Target, the Streptomyces sporulation protein SsgA: MSRSSSAVPPVCREIKWKTTAFLIADSCRVPLGATVRYRSRSPFVIELTLHTPTGDTVWHLDRDMFLAGTEEPVGIGEVHIRPAPYDQVVLRLGEPSRAALIGLGRGPALRWLNTTYTVVPAGSESDHIDWRPLLDVLAD

Starting design, a 67-residue minibinder: MSKKKYDSVEVEIEEDDENSYVFVVLKDENGEVPAQAEFTLNAKGPKSFLEFVGRKLKKVALKALSQ

Co-folded model of the target and the binder:
């Protein structure tokens, strides 16, 4: 039995969104730079980099969860995402007792997320993963 | 169809000082690993997130391995 040779994924695409995020503390909002990155070879994952005065802090988000979080509260473990007033989405990052609350524009986030789904449509994520390390062991 | 080079598909998570790694691992009947696929995150991630992503990767890997 022979296996198909069509396991090579498309060339990896990288999509970035640079924006101003807001750290929500008590009753104030502190602006900080943020870079949101999506790589089609890692199709389930979004990388959020927060540019703080002491260095970059990187968080990984599930793409589908981020999309769902623009419409309703969702979360797993140390990452929770929810819509908020004034066209925002709020991320709660970290352990419950020490979590940071980060605000992003909801409209811009949704538009950027839709771009990622144009590059890697929902349900097609596997087509962008390099499965050759597993499939090659099955070759005769 | 009974001639397989592996018995199970599992997810393993590892970290070094800079990165987190999610592996989809093929294991044989002796527990040895004839193949694995690596999924690297640029920074460390929470274990619960890595397990969540690992389950997604395992699901699609099982589909990709089926004929």
């Amino acid at each position: 039995m022979s296996r198909s040779s069509s396991a090579v994924p498309p060339v990896c695409r990288e999509i970035k969104w640079k924006t101003t995020a807001f750290l929500i503390a008590d009753s104030c909002r502190v602006p900080l730079g943020a870079t949101v990155r999506y790589r089609s070879r890692s199709p389930f994952v979004i990388e959020l980099t927060l540019h703080t005065p002491t260095g970059d802090t990187v968080w990984h988000l599930d793409r589908d969860m981020f999309l769902a979080g623009t419409e309703e509260p969702v979360g797993i473990g140390e990452v929770h995402i929810r819509p908020a007033p004034y066209d925002q989405v709020v991320l709660r990052l970290g352990e419950p007792s020490r979590a940071a609350l980060i605000g992003l524009g909801r409209g811009p986030a949704l538009r950027w997320l839709n771009t990622t789904y144009t590059v890697v449509p929902a349900g097609s994520e596997s087509d962008h993963i390099d499965w050759r390390p597993l499939l090659d062991v099955l070759a005769d | 169809m009974s001639k397989k080079k592996y018995d199970s598909v599992e997810v393993e998570i590892e970290e070094d000082d800079e990165n987190s790694y999610v592996f989809v691992v093929l294991k044989d009947e002796n527990g040895e690993v004839p193949a694995q696929a690596e999924f690297t995150l640029n920074a460390k991630g929470p274990k619960s997130f890595l397990e969540f992503v690992g389950r997604k990767l395992k699901k699609v890997a099982l589909k990709a391995l089926s004929q």

The site on SsgA includes strand residues Val45 and Val58 to Asp62, loop residues Phe44 and Trp131, and a helix bearing Leu134, Val137 and Leu138. The binder meets it mainly with its helix and its second and third strands. All structures and binding outcomes here are computed predictions, with no experimental measurement behind them.

Each design makes one or more swaps in the parent, the best binder so far, and is compared with it.

## Design 1: Lys44Phe

Is Lys44Phe worth pursuing for binding?

Prediction: No, it should bind worse. The binder's loop lysine grazes target Val58 and His60, while phenylalanine finds no lasting partner, perhaps leaving a hydrophobic ring exposed.

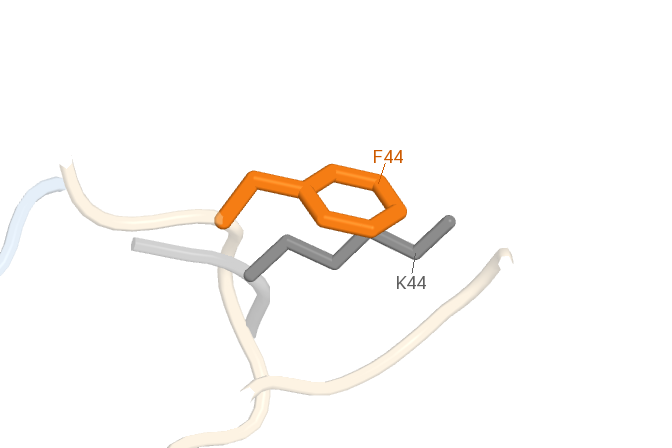
Lys44Phe, with the old side chain gray and the new one orange; target residues, blue in close-ups, are too distant to appear here. In every panel, a dashed line is a polar contact in that particular model; some don't hold up in repeat predictions, and the text doesn't count them.

## Design 2: Pro34Ile

Would Pro34Ile be preferred over the parent for engaging the target?

Prediction: Yes, it should bind better. Both residues only brush target Val137, so contacts do not explain the gain. Isoleucine may suit the binder's third strand better than proline does. This design becomes the parent.

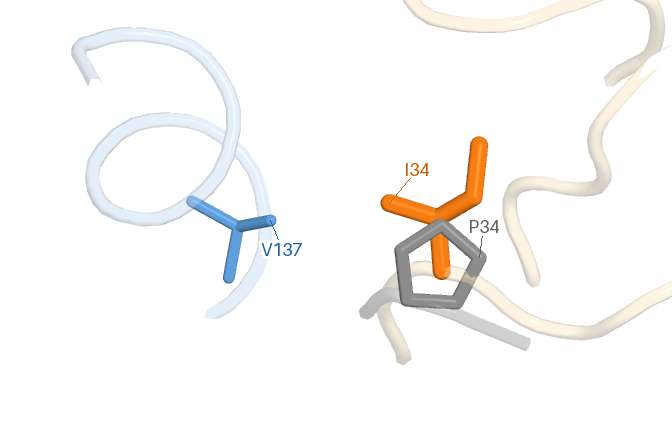
Pro34Ile beside target Val137.

## Design 3: Leu41Asn

Is the Leu41Asn design a stronger binder?

Prediction: No, it should be far weaker. Leucine on the third strand rests against target Val45 and His60. Asparagine keeps His60 and hydrogen-bonds to target Arg39 and Glu47, but loses Val45. The polar bonds apparently cannot replace that hydrophobic contact.

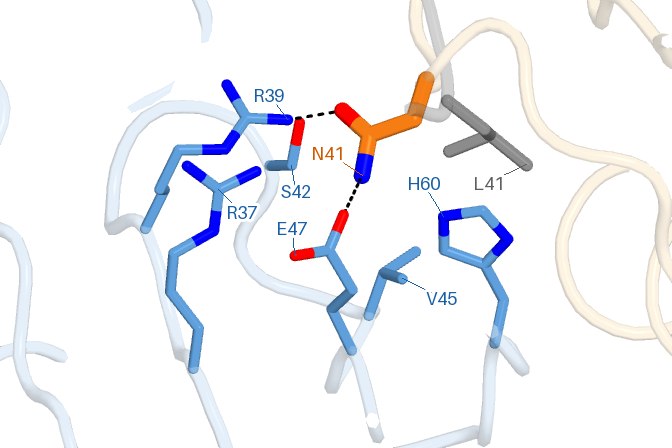
Leu41Asn with target Arg39, Val45, Glu47 and His60.

## Design 4: Val53Tyr

What does Val53Tyr do to binding?

Prediction: It should enhance binding greatly. Valine on the binder's helix touches target Val45, whereas tyrosine reaches Phe44 too, probably covering this hydrophobic patch more fully. Binder Ser48 also gains a hydrogen bond to target Glu78. The swap joins Pro34Ile in the parent.

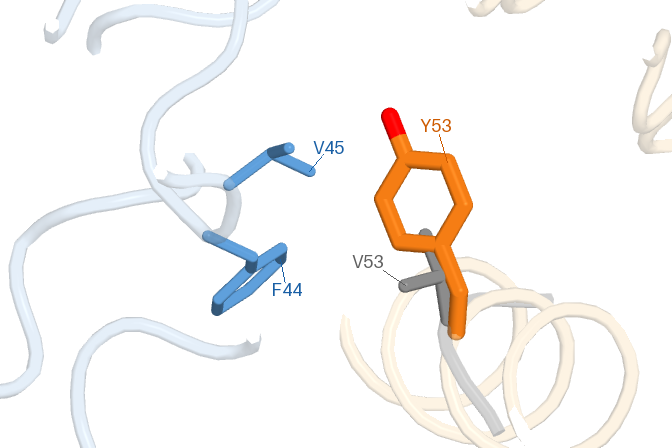
Val53Tyr with target Phe44 and Val45.

## Design 5: Ala37Tyr

Should Ala37Tyr bind worse than the parent?

Prediction: Yes, far worse. Alanine on the third strand sits against target Leu134. Tyrosine adds contacts with target Pro133 and Asp130, including a hydrogen bond to the latter's backbone. These gains do not explain the loss, though the bulky ring may disturb the strand's fit.

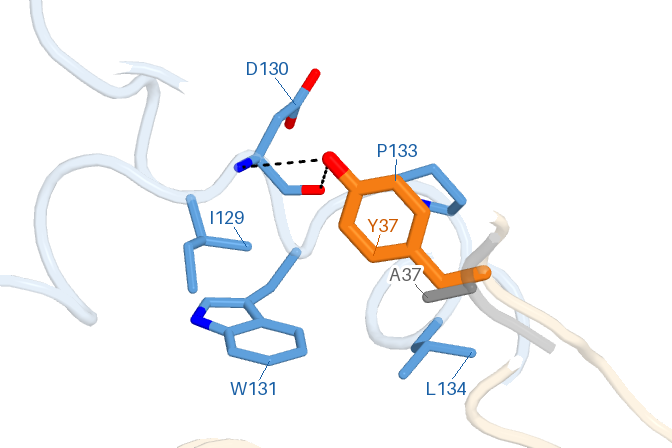
Ala37Tyr with target Asp130, Pro133 and Leu134.

## Design 6: Leu57Asp

Does Leu57Asp cost anything in binding?

Prediction: Yes, a large loss is expected. The helix leucine lies against target Phe44, and a charge beside that ring is probably unfavorable. The altered binder cannot be placed reliably, so its new contacts are unknown.

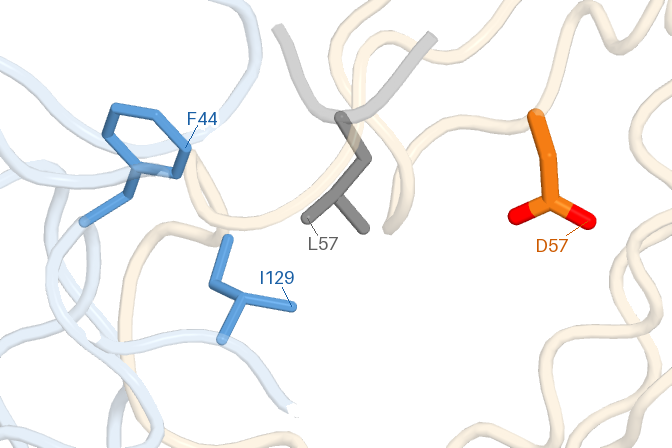
Leu57Asp laid onto the parent's pose, with target Phe44 and Ile129.

## Design 7: Ala35Leu/Asn42Thr

Is Ala35Leu/Asn42Thr worth pursuing for binding?

Prediction: No, it should bind worse. Leucine keeps alanine's contacts with target Leu134 and Val137 and adds Asp136. In the loop, threonine trades glancing contacts with target Val58 and His60 for a hydrogen bond to Glu47. Leucine may crowd the target helix, but either swap could be responsible.

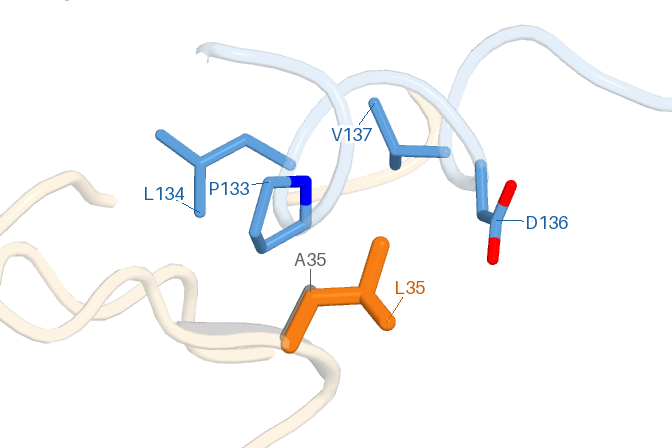
Ala35Leu with target Pro133, Leu134, Asp136 and Val137.

## Design 8: Gln67Met

Would Gln67Met be preferred over the parent?

Prediction: No, neither should bind better. The binder's terminal glutamine only skims target Arg3, and methionine makes no stable contact, suggesting that this end contributes little. A new salt bridge from binder Lys5 to target Asp140 brings no evident benefit.

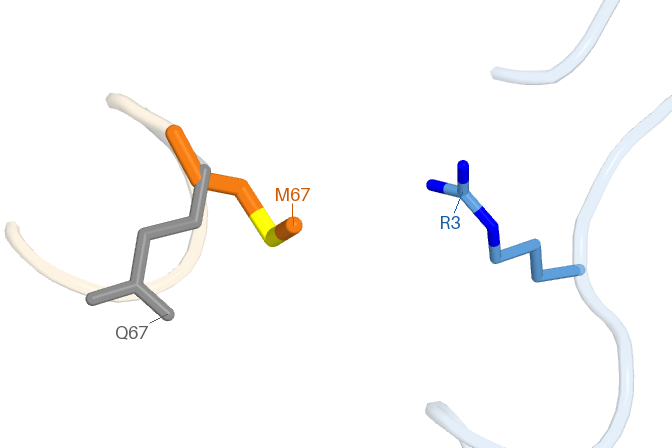
Gln67Met beside target Arg3.

## Design 9: Lys5Val

Is the Lys5Val design a stronger binder?

Prediction: No, it should bind about as well. Although binder Lys5 touches target Val137 in the starting design, it has no persistent contact in the parent, and valine has none either. The position appears peripheral.

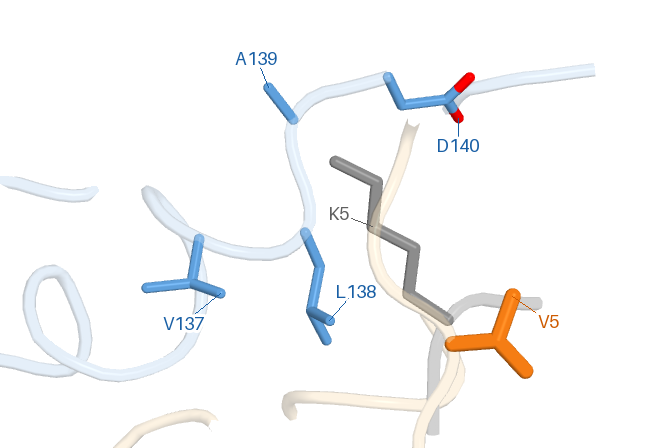
Lys5Val near target Val137 to Asp140.

## Design 10: Ala43Gly

What does Ala43Gly do to binding?

Prediction: It should leave binding about unchanged. The binder's loop loses a methyl group's contact with target Val58, while the backbone of binder Asn42 gains a hydrogen bond to target His60. The lost contact may be minor or compensated.

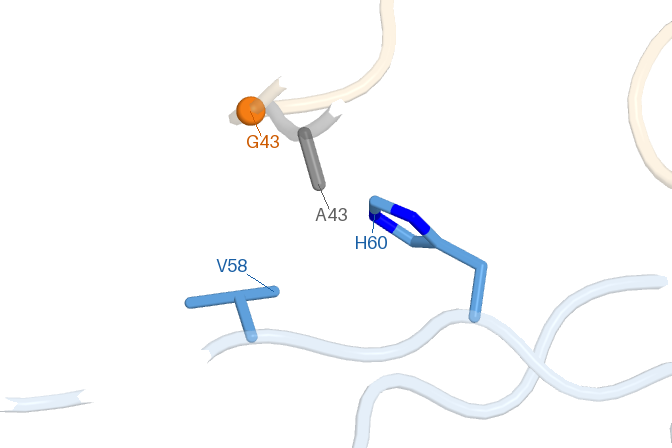
Ala43Gly with target Val58 and His60.

## Design 11: Phe49Ala/Phe52Ala

Should Phe49Ala/Phe52Ala bind worse than the parent?

Prediction: Yes, far worse. On the binder's helix, Phe49 covers target His60, Leu61 and Asp62, and Phe52 covers target Asp62, Met65 and Ile76. The alanines retain only a faint touch from position 49 to His60. Lost packing is the likely cause, though neither swap is isolated.

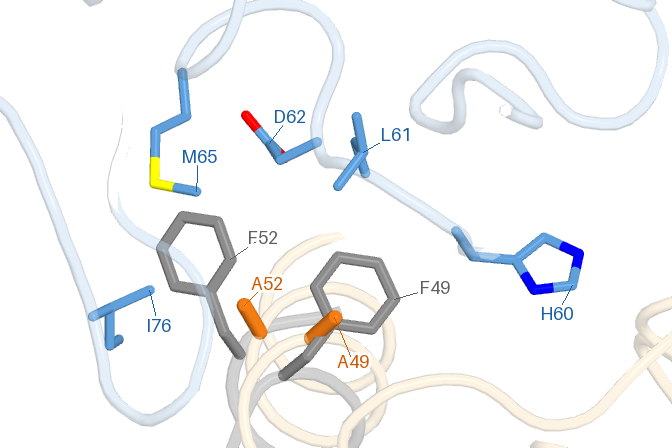
Phe49Ala/Phe52Ala with target His60, Leu61, Asp62, Met65 and Ile76.

## Design 12: Leu41Gln

Does Leu41Gln cost anything in binding?

Prediction: Yes, the expected cost is large. Glutamine, like asparagine, keeps target His60 but loses Val45. A second polar replacement with this result suggests that Val45 needs a hydrophobic partner here.

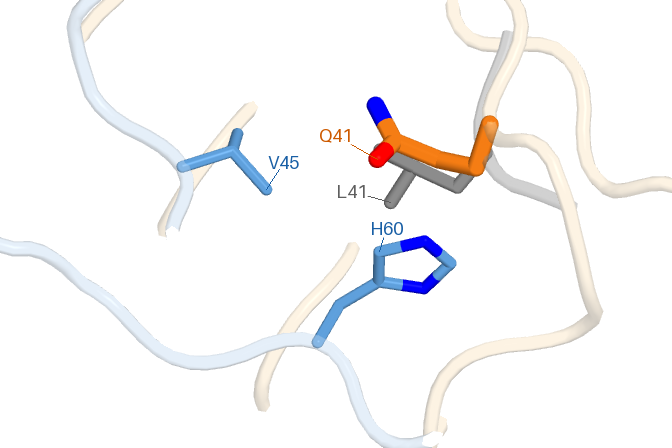
Leu41Gln with target Val45 and His60.

## Design 13: Leu41Thr/Ala43Val

Is Leu41Thr/Ala43Val worth pursuing for binding?

Prediction: No, it should bind far worse. The shorter threonine loses both target Val45 and His60, while valine keeps target Val58 and adds His60. Binder Phe49 also loses target Asp62. Removing leucine is a plausible cause, given the other swaps at 41, but valine's share is unknown.

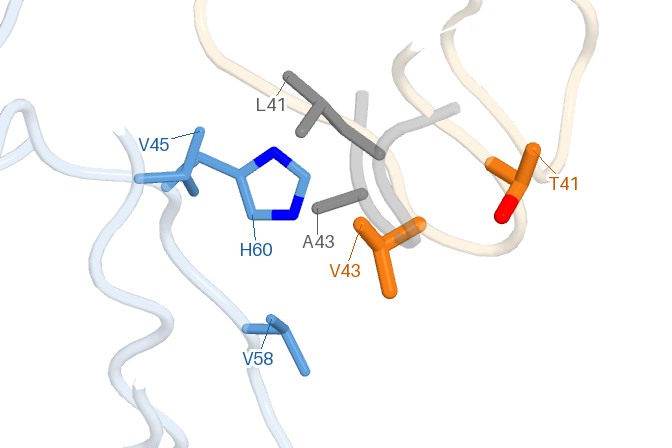
Leu41Thr/Ala43Val with target Val45, Val58 and His60.

## Design 14: Gln36Val

Would Gln36Val be preferred over the parent?

Prediction: No, they should bind about equally. Both side chains only graze target Pro133 and Leu134. Side chains alternate along a strand, so binder position 36 probably faces away from the contact made by 35 and 37.

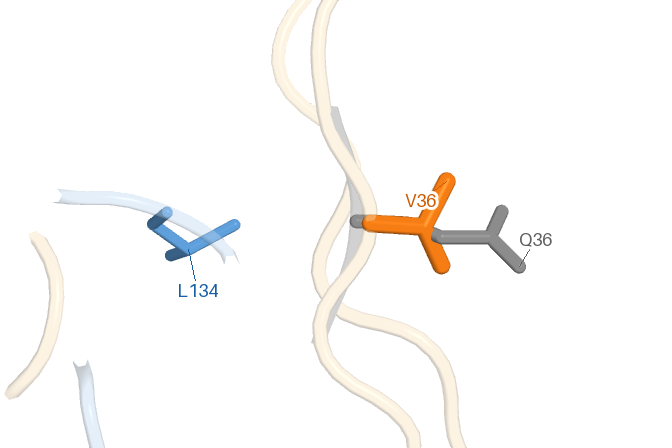
Gln36Val beside target Leu134.

## Design 15: Phe52Gln

Is the Phe52Gln design a stronger binder?

Prediction: No, it should bind about as well. Glutamine loses target Met65 but still lies against Asp62 and Ile76, so the ring seems dispensable. This points toward binder Phe49 in the double alanine loss, without proving it, since glutamine keeps contacts that alanine lacks.

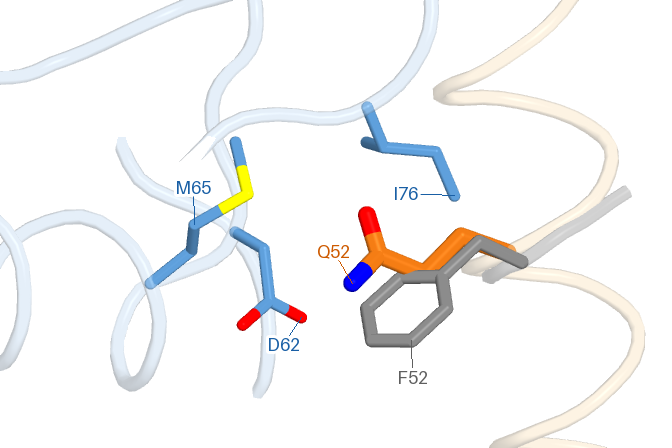
Phe52Gln with target Asp62, Met65 and Ile76.

## Design 16: Asn42Glu

What does Asn42Glu do to binding?

Prediction: It should leave binding about unchanged. Asparagine lightly touches target Val58 and His60. Glutamate forms a salt bridge with target Arg37 but also nears the negative target Glu47, so attraction and repulsion may cancel.

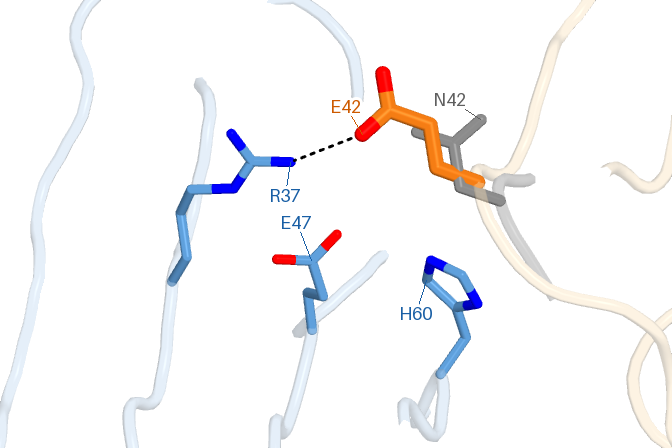
Asn42Glu with target Arg37, Glu47 and His60.

## Design 17: Ala35Trp

Should Ala35Trp bind worse than the parent?

Prediction: Yes, far worse. Alanine nestles against target Leu134 and Val137. Tryptophan instead leans on target Asp136 and Val137 and hydrogen-bonds to the backbone of Pro133 and Leu134. As with leucine here, extra bulk may keep the strand from seating closely.

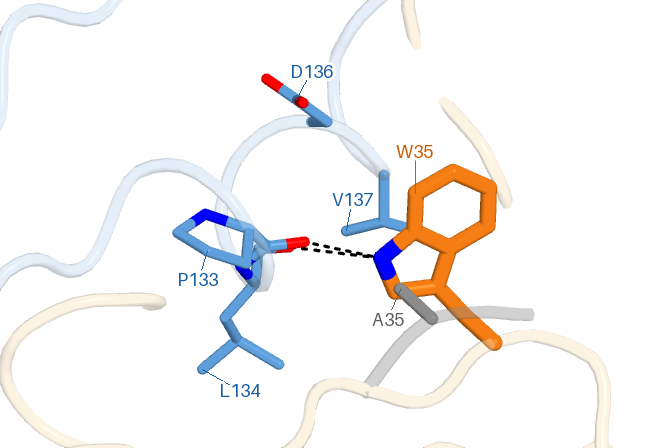
Ala35Trp with target Pro133, Leu134, Asp136 and Val137.

## Design 18: Gly45Ser/Val60Ala

Does Gly45Ser/Val60Ala cost anything in binding?

Prediction: No, it should gain binding. Serine hydrogen-bonds to target His60, where glycine has no lasting contact. Alanine keeps valine's contacts with target Phe44, Ser126 and Trp131, and its backbone hydrogen-bonds to Ser126. Binder Lys63 also bonds to the backbone of target Gly123, perhaps because the helix settles closer. Neither swap can be credited alone, and both are carried forward.

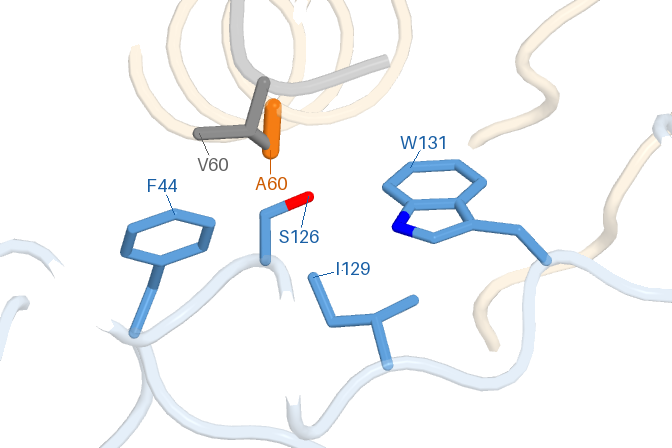
Val60Ala with target Phe44, Ser126, Ile129 and Trp131.

## What SsgA wants from a binder

The best design overall is Pro34Ile/Gly45Ser/Val53Tyr/Val60Ala. It is predicted to bind far better than the start, with a confidently modelled interface.

Its sequence: MSKKKYDSVEVEIEEDDENSYVFVVLKDENGEVIAQAEFTLNAKSPKSFLEFYGRKLKKAALKALSQ

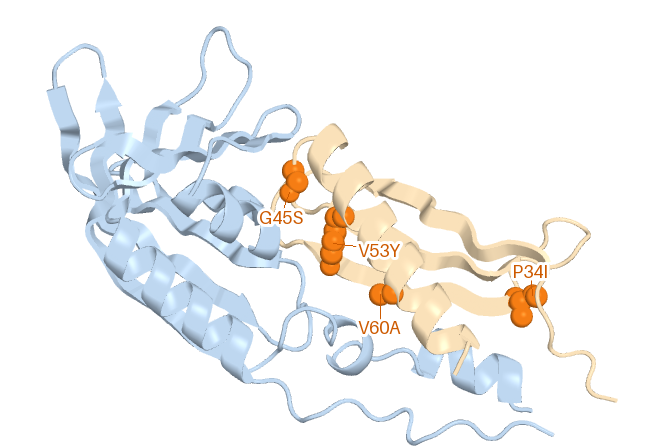
The final complex, with the target pale blue, the binder pale orange and side chains that differ from the start as orange spheres.

The predictions favor hydrophobic cover for target Phe44 and Val45, supplied by binder Leu41, Tyr53 and Leu57. They also favor substantial side chains at binder 49 and 52 over target His60 to Asp62 and Ile76, probably with phenylalanine at 49, while glutamine suffices at 52. Against the target's Leu134 helix, they prefer alanine at binder 35 and 37. Elsewhere in the binder, isoleucine is favored over proline at 34, and Ser45 and Ala60 are favored as a pair.

Binder positions 5, 36, 42, 43 and 67 tolerate the single swaps tried, without predicted gain. The predictions argue against polar residues at 41, aspartate at 57, phenylalanine at 44, trimming both 49 and 52 to alanine, and bulk at 35 or 37, even when it adds hydrogen bonds.